Mutating a nanobody against a LytR/AlgR family regulator

The target was a LytR/AlgR family transcriptional regulator from Eubacteriales, possibly a single domain of it: MKLICREGDVNLTKDNFVYAESELHYVSIWVLENDALQKYSLRITLDGLEKQITVSDIWRIHKSFLVNATYVKAIRRYGVNLTTGNILSVSRAKYNAIQQKYTEYNRKICK

The starting nanobody, numbered sequentially along its chain, was: EVQLVESGGGLVQAGGSLRLSCAASGFTVSSNTMYWYRQAPGKEREWVAAIDPDGDTDYADSVKGRFTISRDNSKNTVYLQMNSLKPEDTAVYYCNVWVRVTPNLIRRYWGQGTQVTVSS

All structures and effects on binding described here came from computational prediction rather than laboratory measurement.

The first mutant carried R108Y in CDR3, and as far as predicted binding went, it was highly detrimental. In the parent, meaning the best design so far, Arg108 lay against Asp35 in a target loop, and their backbones shared a hydrogen bond. With tyrosine, the nanobody could not be placed reliably on the target. Tyrosine can make the same backbone bond, so the likely cause was the side chain, through either the lost charge or the added ring.

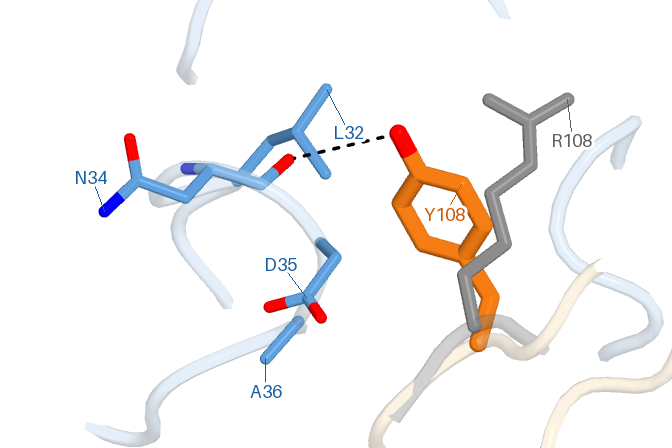
R108Y is shown with the old side chain in gray, the new one in orange, and target Leu32, Asn34, Asp35 and Ala36 in blue. Here and below, any dashes link polar atoms that lie close in one sampled model; the text goes by what most predictions agree on, which may be fewer bonds.

With R108F, predicted binding suffered severely. The contact with target Asp35 again gave way to an uncertain complex. Phenylalanine is tyrosine without the hydroxyl, so that group was unlikely to have been the problem.

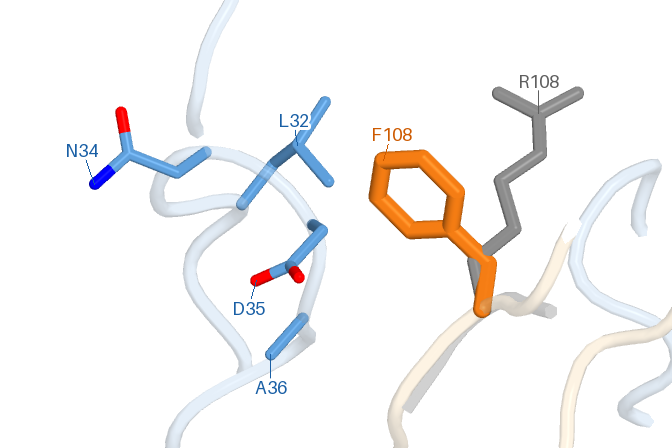
R108F is shown with target Leu32, Asn34, Asp35 and Ala36.

For R108K, predicted affinity stayed flat, and the parent was retained. Lys108 preserved both the backbone bond and the packing with target Asp35, and it added a salt bridge to that residue. A flexible, positive side chain apparently stood in well for arginine. The extra ion pair brought no evident benefit, as often happens where water competes for the charges.

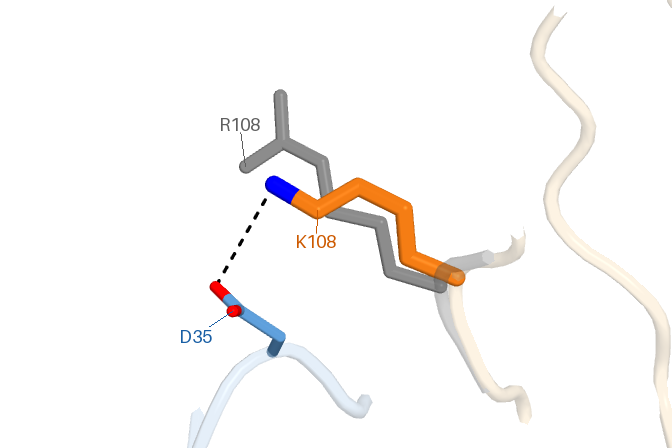
R108K is shown with target Asp35.

Mutant R108H, assessed against the target, showed a loss in predicted affinity. His108 kept arginine's contacts with target Asp35, but in CDR2 the backbone of binder Thr57 lost its hydrogen bond to target Arg76. The local contacts did not explain the loss, although every ring tried at position 108 had now fared worse than a flexible chain.

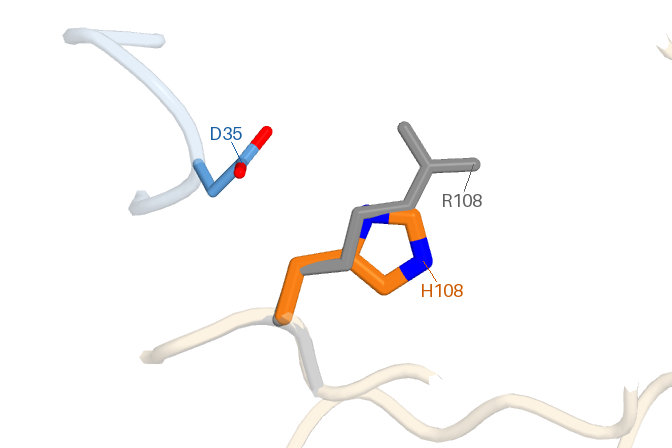
R108H is shown with target Asp35.

In silico, D52P+R100L left affinity about where it was, and the pair was not adopted. In CDR2, Asp52 had formed a salt bridge with target Lys73 and a hydrogen bond with target Asn81, whereas proline made no lasting contact. In CDR3, Arg100 had rested on target Trp30, which leucine only grazed. These contacts may have been dispensable, or one mutation may have offset the other.

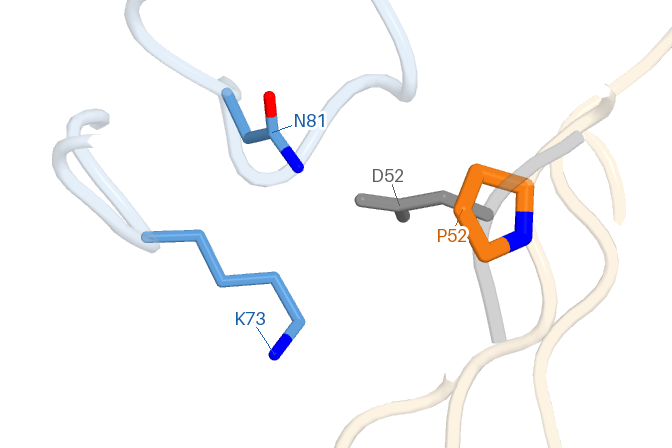
D52P is shown with target Lys73 and Asn81.

T57P+I106W was computed to be unfavorable for binding. Proline, which lacks an amide hydrogen and restricts the main chain, lost the backbone bond that Thr57 had made to target Arg76. In CDR3, Trp106 kept isoleucine's packing on target Trp30 and Leu37 and its backbone bond to Leu37, and it also reached target Asn86. Binder Leu105 gained packing on target Gln38, and binder Arg108 a salt bridge to target Asp35. New contacts thus did not ensure a better design, though neither mutation could be blamed alone.

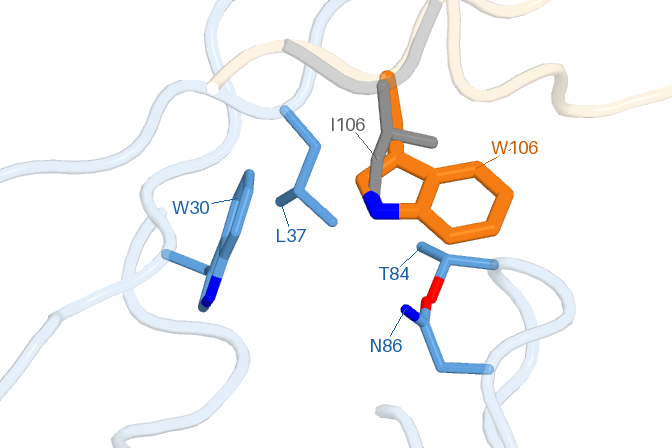
I106W is shown with target Trp30, Leu37, Thr84 and Asn86.

Where modelled binding was concerned, L105D was strongly detrimental. Leu105 in CDR3 had only brushed target Trp30, Ala36, Leu37 and Gln38, yet aspartate left no dependable binding arrangement. Its neighbors, binder Asn104 and Ile106, paired their backbones with a target strand. Aspartate is a poor strand former and costly to shield from water, so it may have disturbed that pairing.

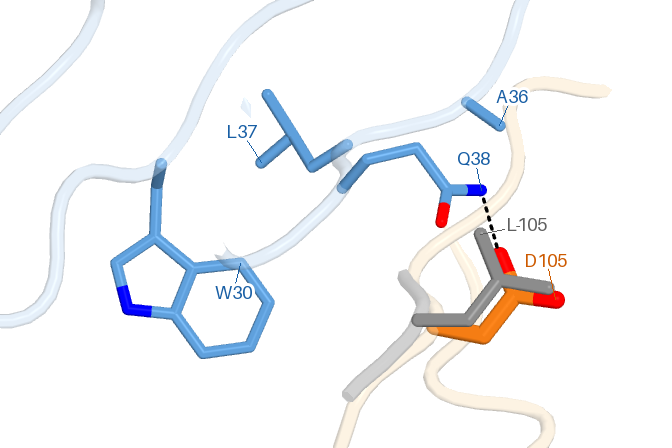
L105D is shown with target Trp30, Ala36, Leu37 and Gln38.

In the case of D54G+D58N, predicted binding improved, and this CDR2 mutant became the parent. Gly54 gave up aspartate's salt bridge to target Arg77. Asn58 replaced salt bridges to target Lys73 and Arg76 with a hydrogen bond to Arg76, while binder Asp56 gained a hydrogen bond to target Tyr78. Thinning a cluster of aspartates may have eased repulsion within the loop, or glycine may have let it turn more comfortably. The credit belonged to the pair.

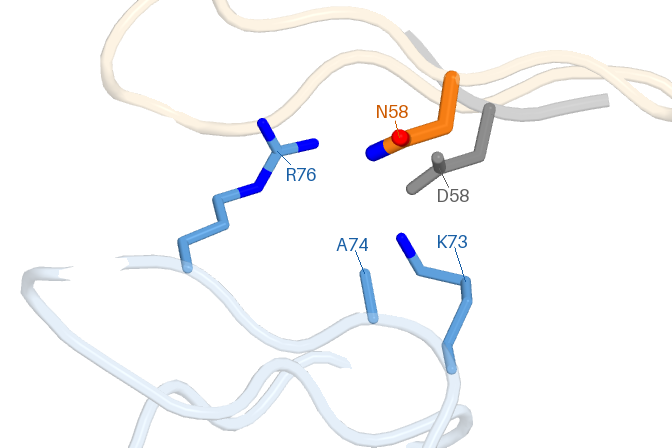
D58N is shown with target Lys73, Ala74 and Arg76.

For R107E, predicted affinity went sharply down. Arg107 in CDR3 had made only glancing contact with target Asp35 and Ala36, and with glutamate no convincing complex emerged. Placing a negative charge near Asp35 plausibly caused repulsion.

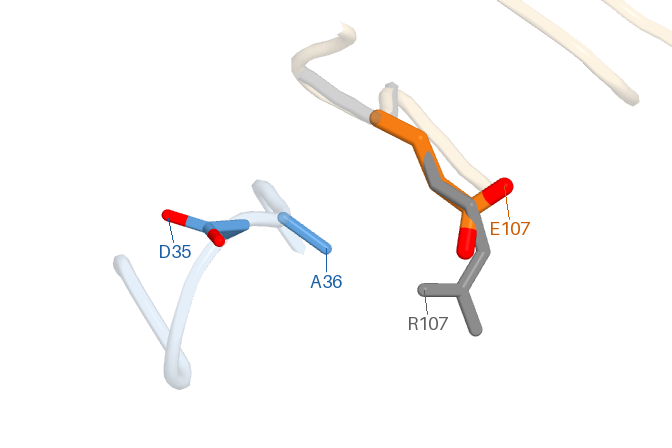
R107E is laid onto the parent's pose, beside target Asp35 and Ala36.

Mutant S31K showed essentially no change in computed affinity and was set aside. Neither serine nor lysine at this CDR1 position held a persistent contact with the target, so the added charge presumably had nothing to act on.

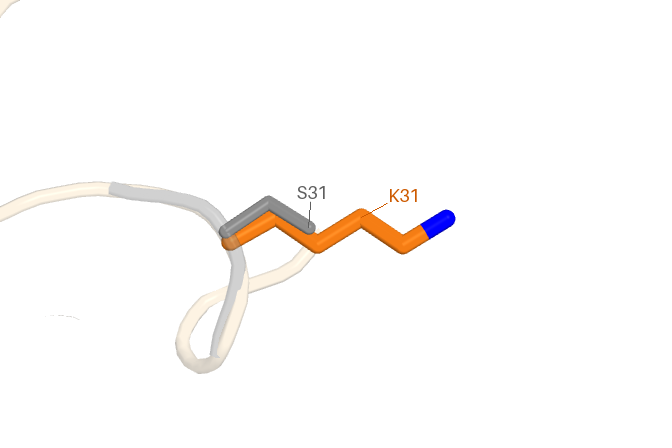
S31K is shown with no target residue close enough to be drawn.

In silico, T33S+W98D lowered affinity greatly. Thr33 in CDR1 had hydrogen bonded to the backbone of target Gly85. Trp98 in CDR3 had packed against target Leu32, Ala36, Leu37 and Thr84 and hydrogen bonded to the backbone of target Thr83. The mutant had no well-defined position on the target. Exchanging a large ring for a small charge on a mostly nonpolar patch seemed the likelier cause, but W98D was not tested alone.

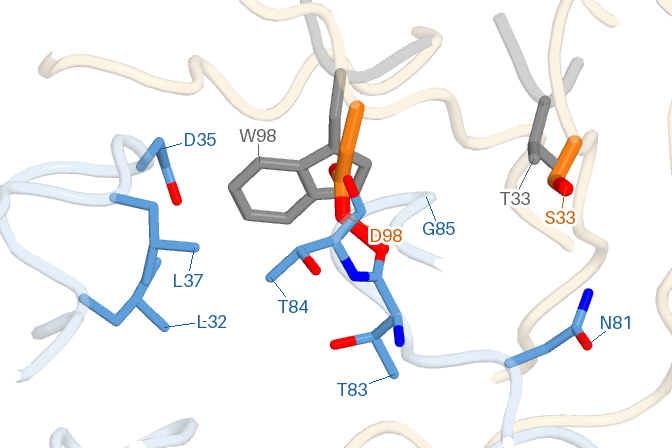
T33S+W98D is shown with target Leu32, Asp35, Leu37, Asn81, Thr83, Thr84 and Gly85.

D56E+R108T had no appreciable effect on predicted binding, so the parent stayed. Glu56 kept the salt bridge to target Arg76 but no longer packed on it, and it lay against target Tyr78 instead of hydrogen bonding to it. Thr108 preserved arginine's contacts with target Asp35, and binder Leu105 gained packing on target Gln38. Unless Glu56 masked a loss, position 108 did not require a positive charge, which pointed to shape as the trouble with the rings.

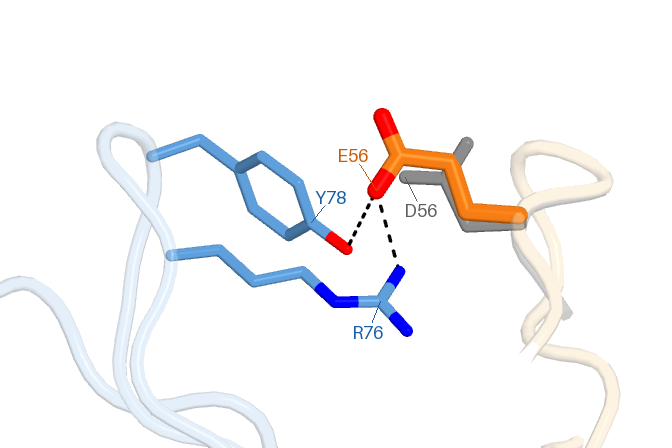
D56E is shown with target Arg76 and Tyr78.

As for binding the target, D56R+R108Y was predicted to be very detrimental. In the parent, Asp56 had engaged target Arg76 and Tyr78, and Arg108 had engaged target Asp35, but the mutant yielded no trustworthy complex. Arg56 might have been repelled by Arg76. However, R108Y alone had already caused a similar collapse, so the result said little about position 56.

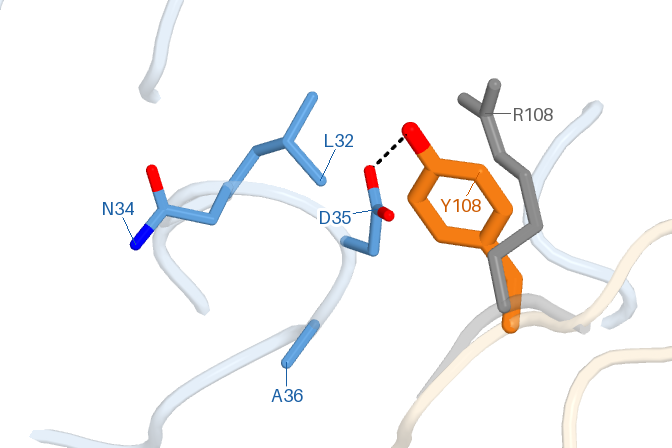
R108Y is shown with target Leu32, Asn34, Asp35 and Ala36.

With D56Y, modelled binding improved, and the mutation was carried forward. Tyr56 gave up aspartate's salt bridge to target Arg76 and hydrogen bond to target Tyr78, and packed against both residues. Binder Asp52 picked up a hydrogen bond to Tyr78, while binder Tyr35 and Trp98 lost their packing on target Lys73 and Leu37, respectively. An aromatic ring can lie along an arginine's flat charged group, which may have suited this spot better than an acid did.

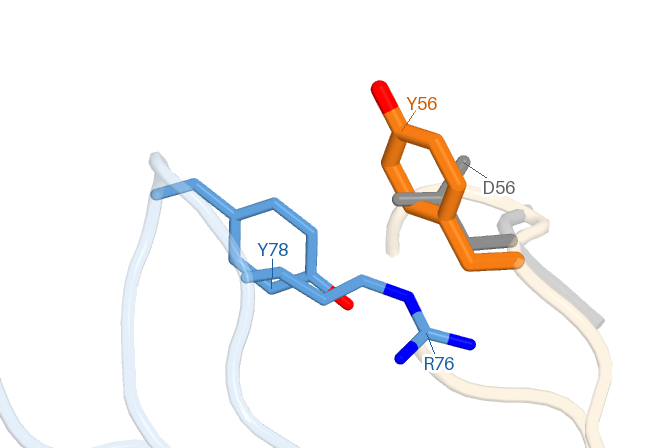
D56Y is shown with target Arg76 and Tyr78.

When R107E was tried on this new parent, predicted affinity dropped steeply again. Arg107 had still only skimmed target Asp35 and Ala36, and glutamate once more left the nanobody's placement uncertain. The repeat supported the idea that charge can matter even where direct contact is slight.

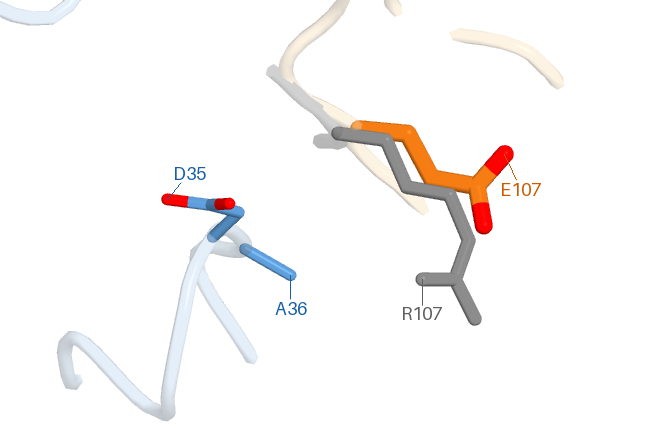
R107E is laid onto the parent's pose, near target Asp35 and Ala36.

Mutant N58R showed a loss in computed affinity. In this parent, Asn58 made only faint contact with target Lys73, Ala74 and Arg76. Arginine packed against Lys73, but binder Tyr56 lost its packing on target Tyr78. A long positive side chain probably fitted poorly beside the target's own positive residues.

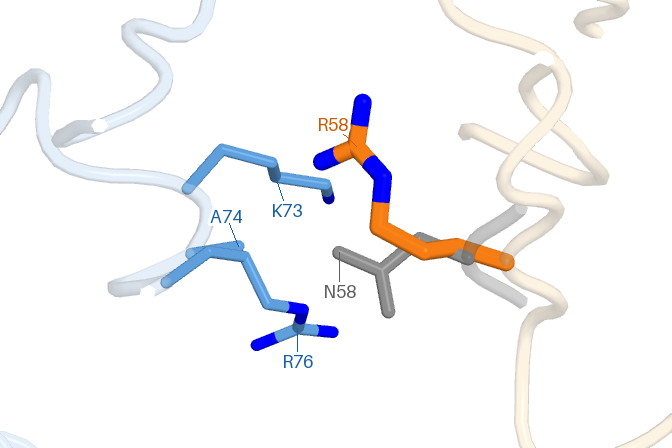
N58R is shown with target Lys73, Ala74 and Arg76.

In silico, T33L raised affinity, and the mutant became the parent. Leucine traded threonine's hydrogen bond to the backbone of target Gly85 for packing on target Asn81, Gly85 and Ile87. Binder Trp98 also gained packing on Gly85, while binder Asp52 and Tyr56 lost their contacts with target Tyr78. A larger nonpolar side chain apparently covered these strand residues well enough to outweigh the losses.

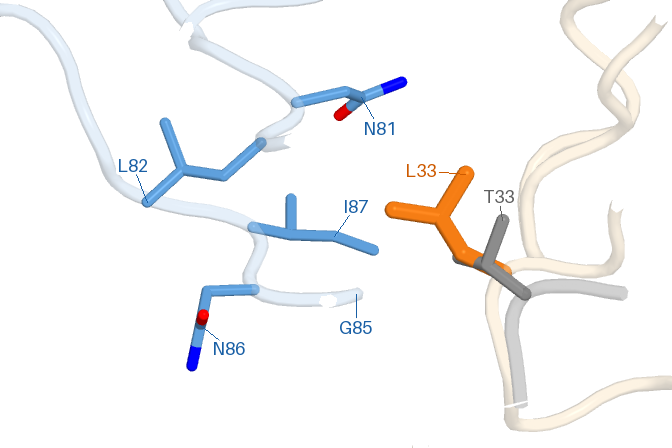
T33L is shown with target Asn81, Leu82, Gly85, Asn86 and Ile87.

The best design overall carried T33L+D54G+D56Y+D58N and was predicted to bind far better than the start, with a confidently modelled interface: EVQLVESGGGLVQAGGSLRLSCAASGFTVSSNLMYWYRQAPGKEREWVAAIDPGGYTNYADSVKGRFTISRDNSKNTVYLQMNSLKPEDTAVYYCNVWVRVTPNLIRRYWGQGTQVTVSS

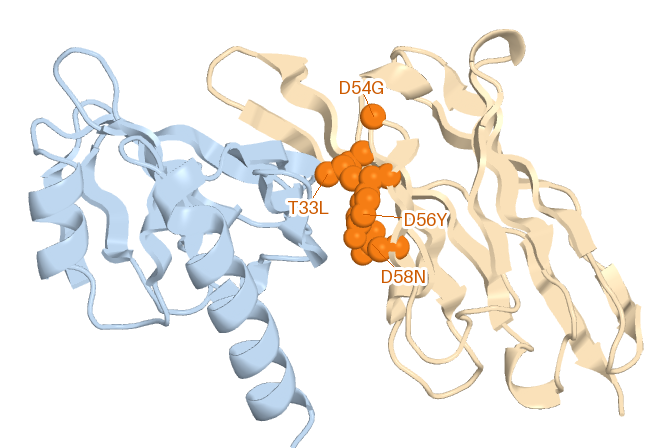
The whole final complex is shown with the target in pale blue, the binder in pale orange, and the side chains that differ from the start as orange spheres.

Taken together, the predictions favored a CDR3 that paired its backbone with the target, through binder Asn104, Ile106 and Arg108 opposite target Lys39, Leu37 and Asp35. Binder Ile106 and Arg100 covered target Trp30, and the large ring of binder Trp98 spanned the patch around target Leu32, Leu37 and Thr84. Position 108 accepted arginine, lysine and, in a double mutant, threonine. The changes to avoid were aromatic rings at 108 and acids at 105, 107 and probably 98, along with the T57P+I106W pair.

In CDR1, the predictions favored nonpolar leucine at 33 against target Asn81, Gly85 and Ile87, beside binder Tyr35, which hydrogen bonded to the target backbone and was never varied. In CDR2, they favored aromatic tyrosine at 56 against target Arg76, together with neutral glycine and asparagine at 54 and 58, and they disfavored arginine at 58. Binder Asp52 supplied a salt bridge to Arg76 in the final model, but even this positive part of the target was predicted to prefer packing and neutral side chains to a cluster of acids.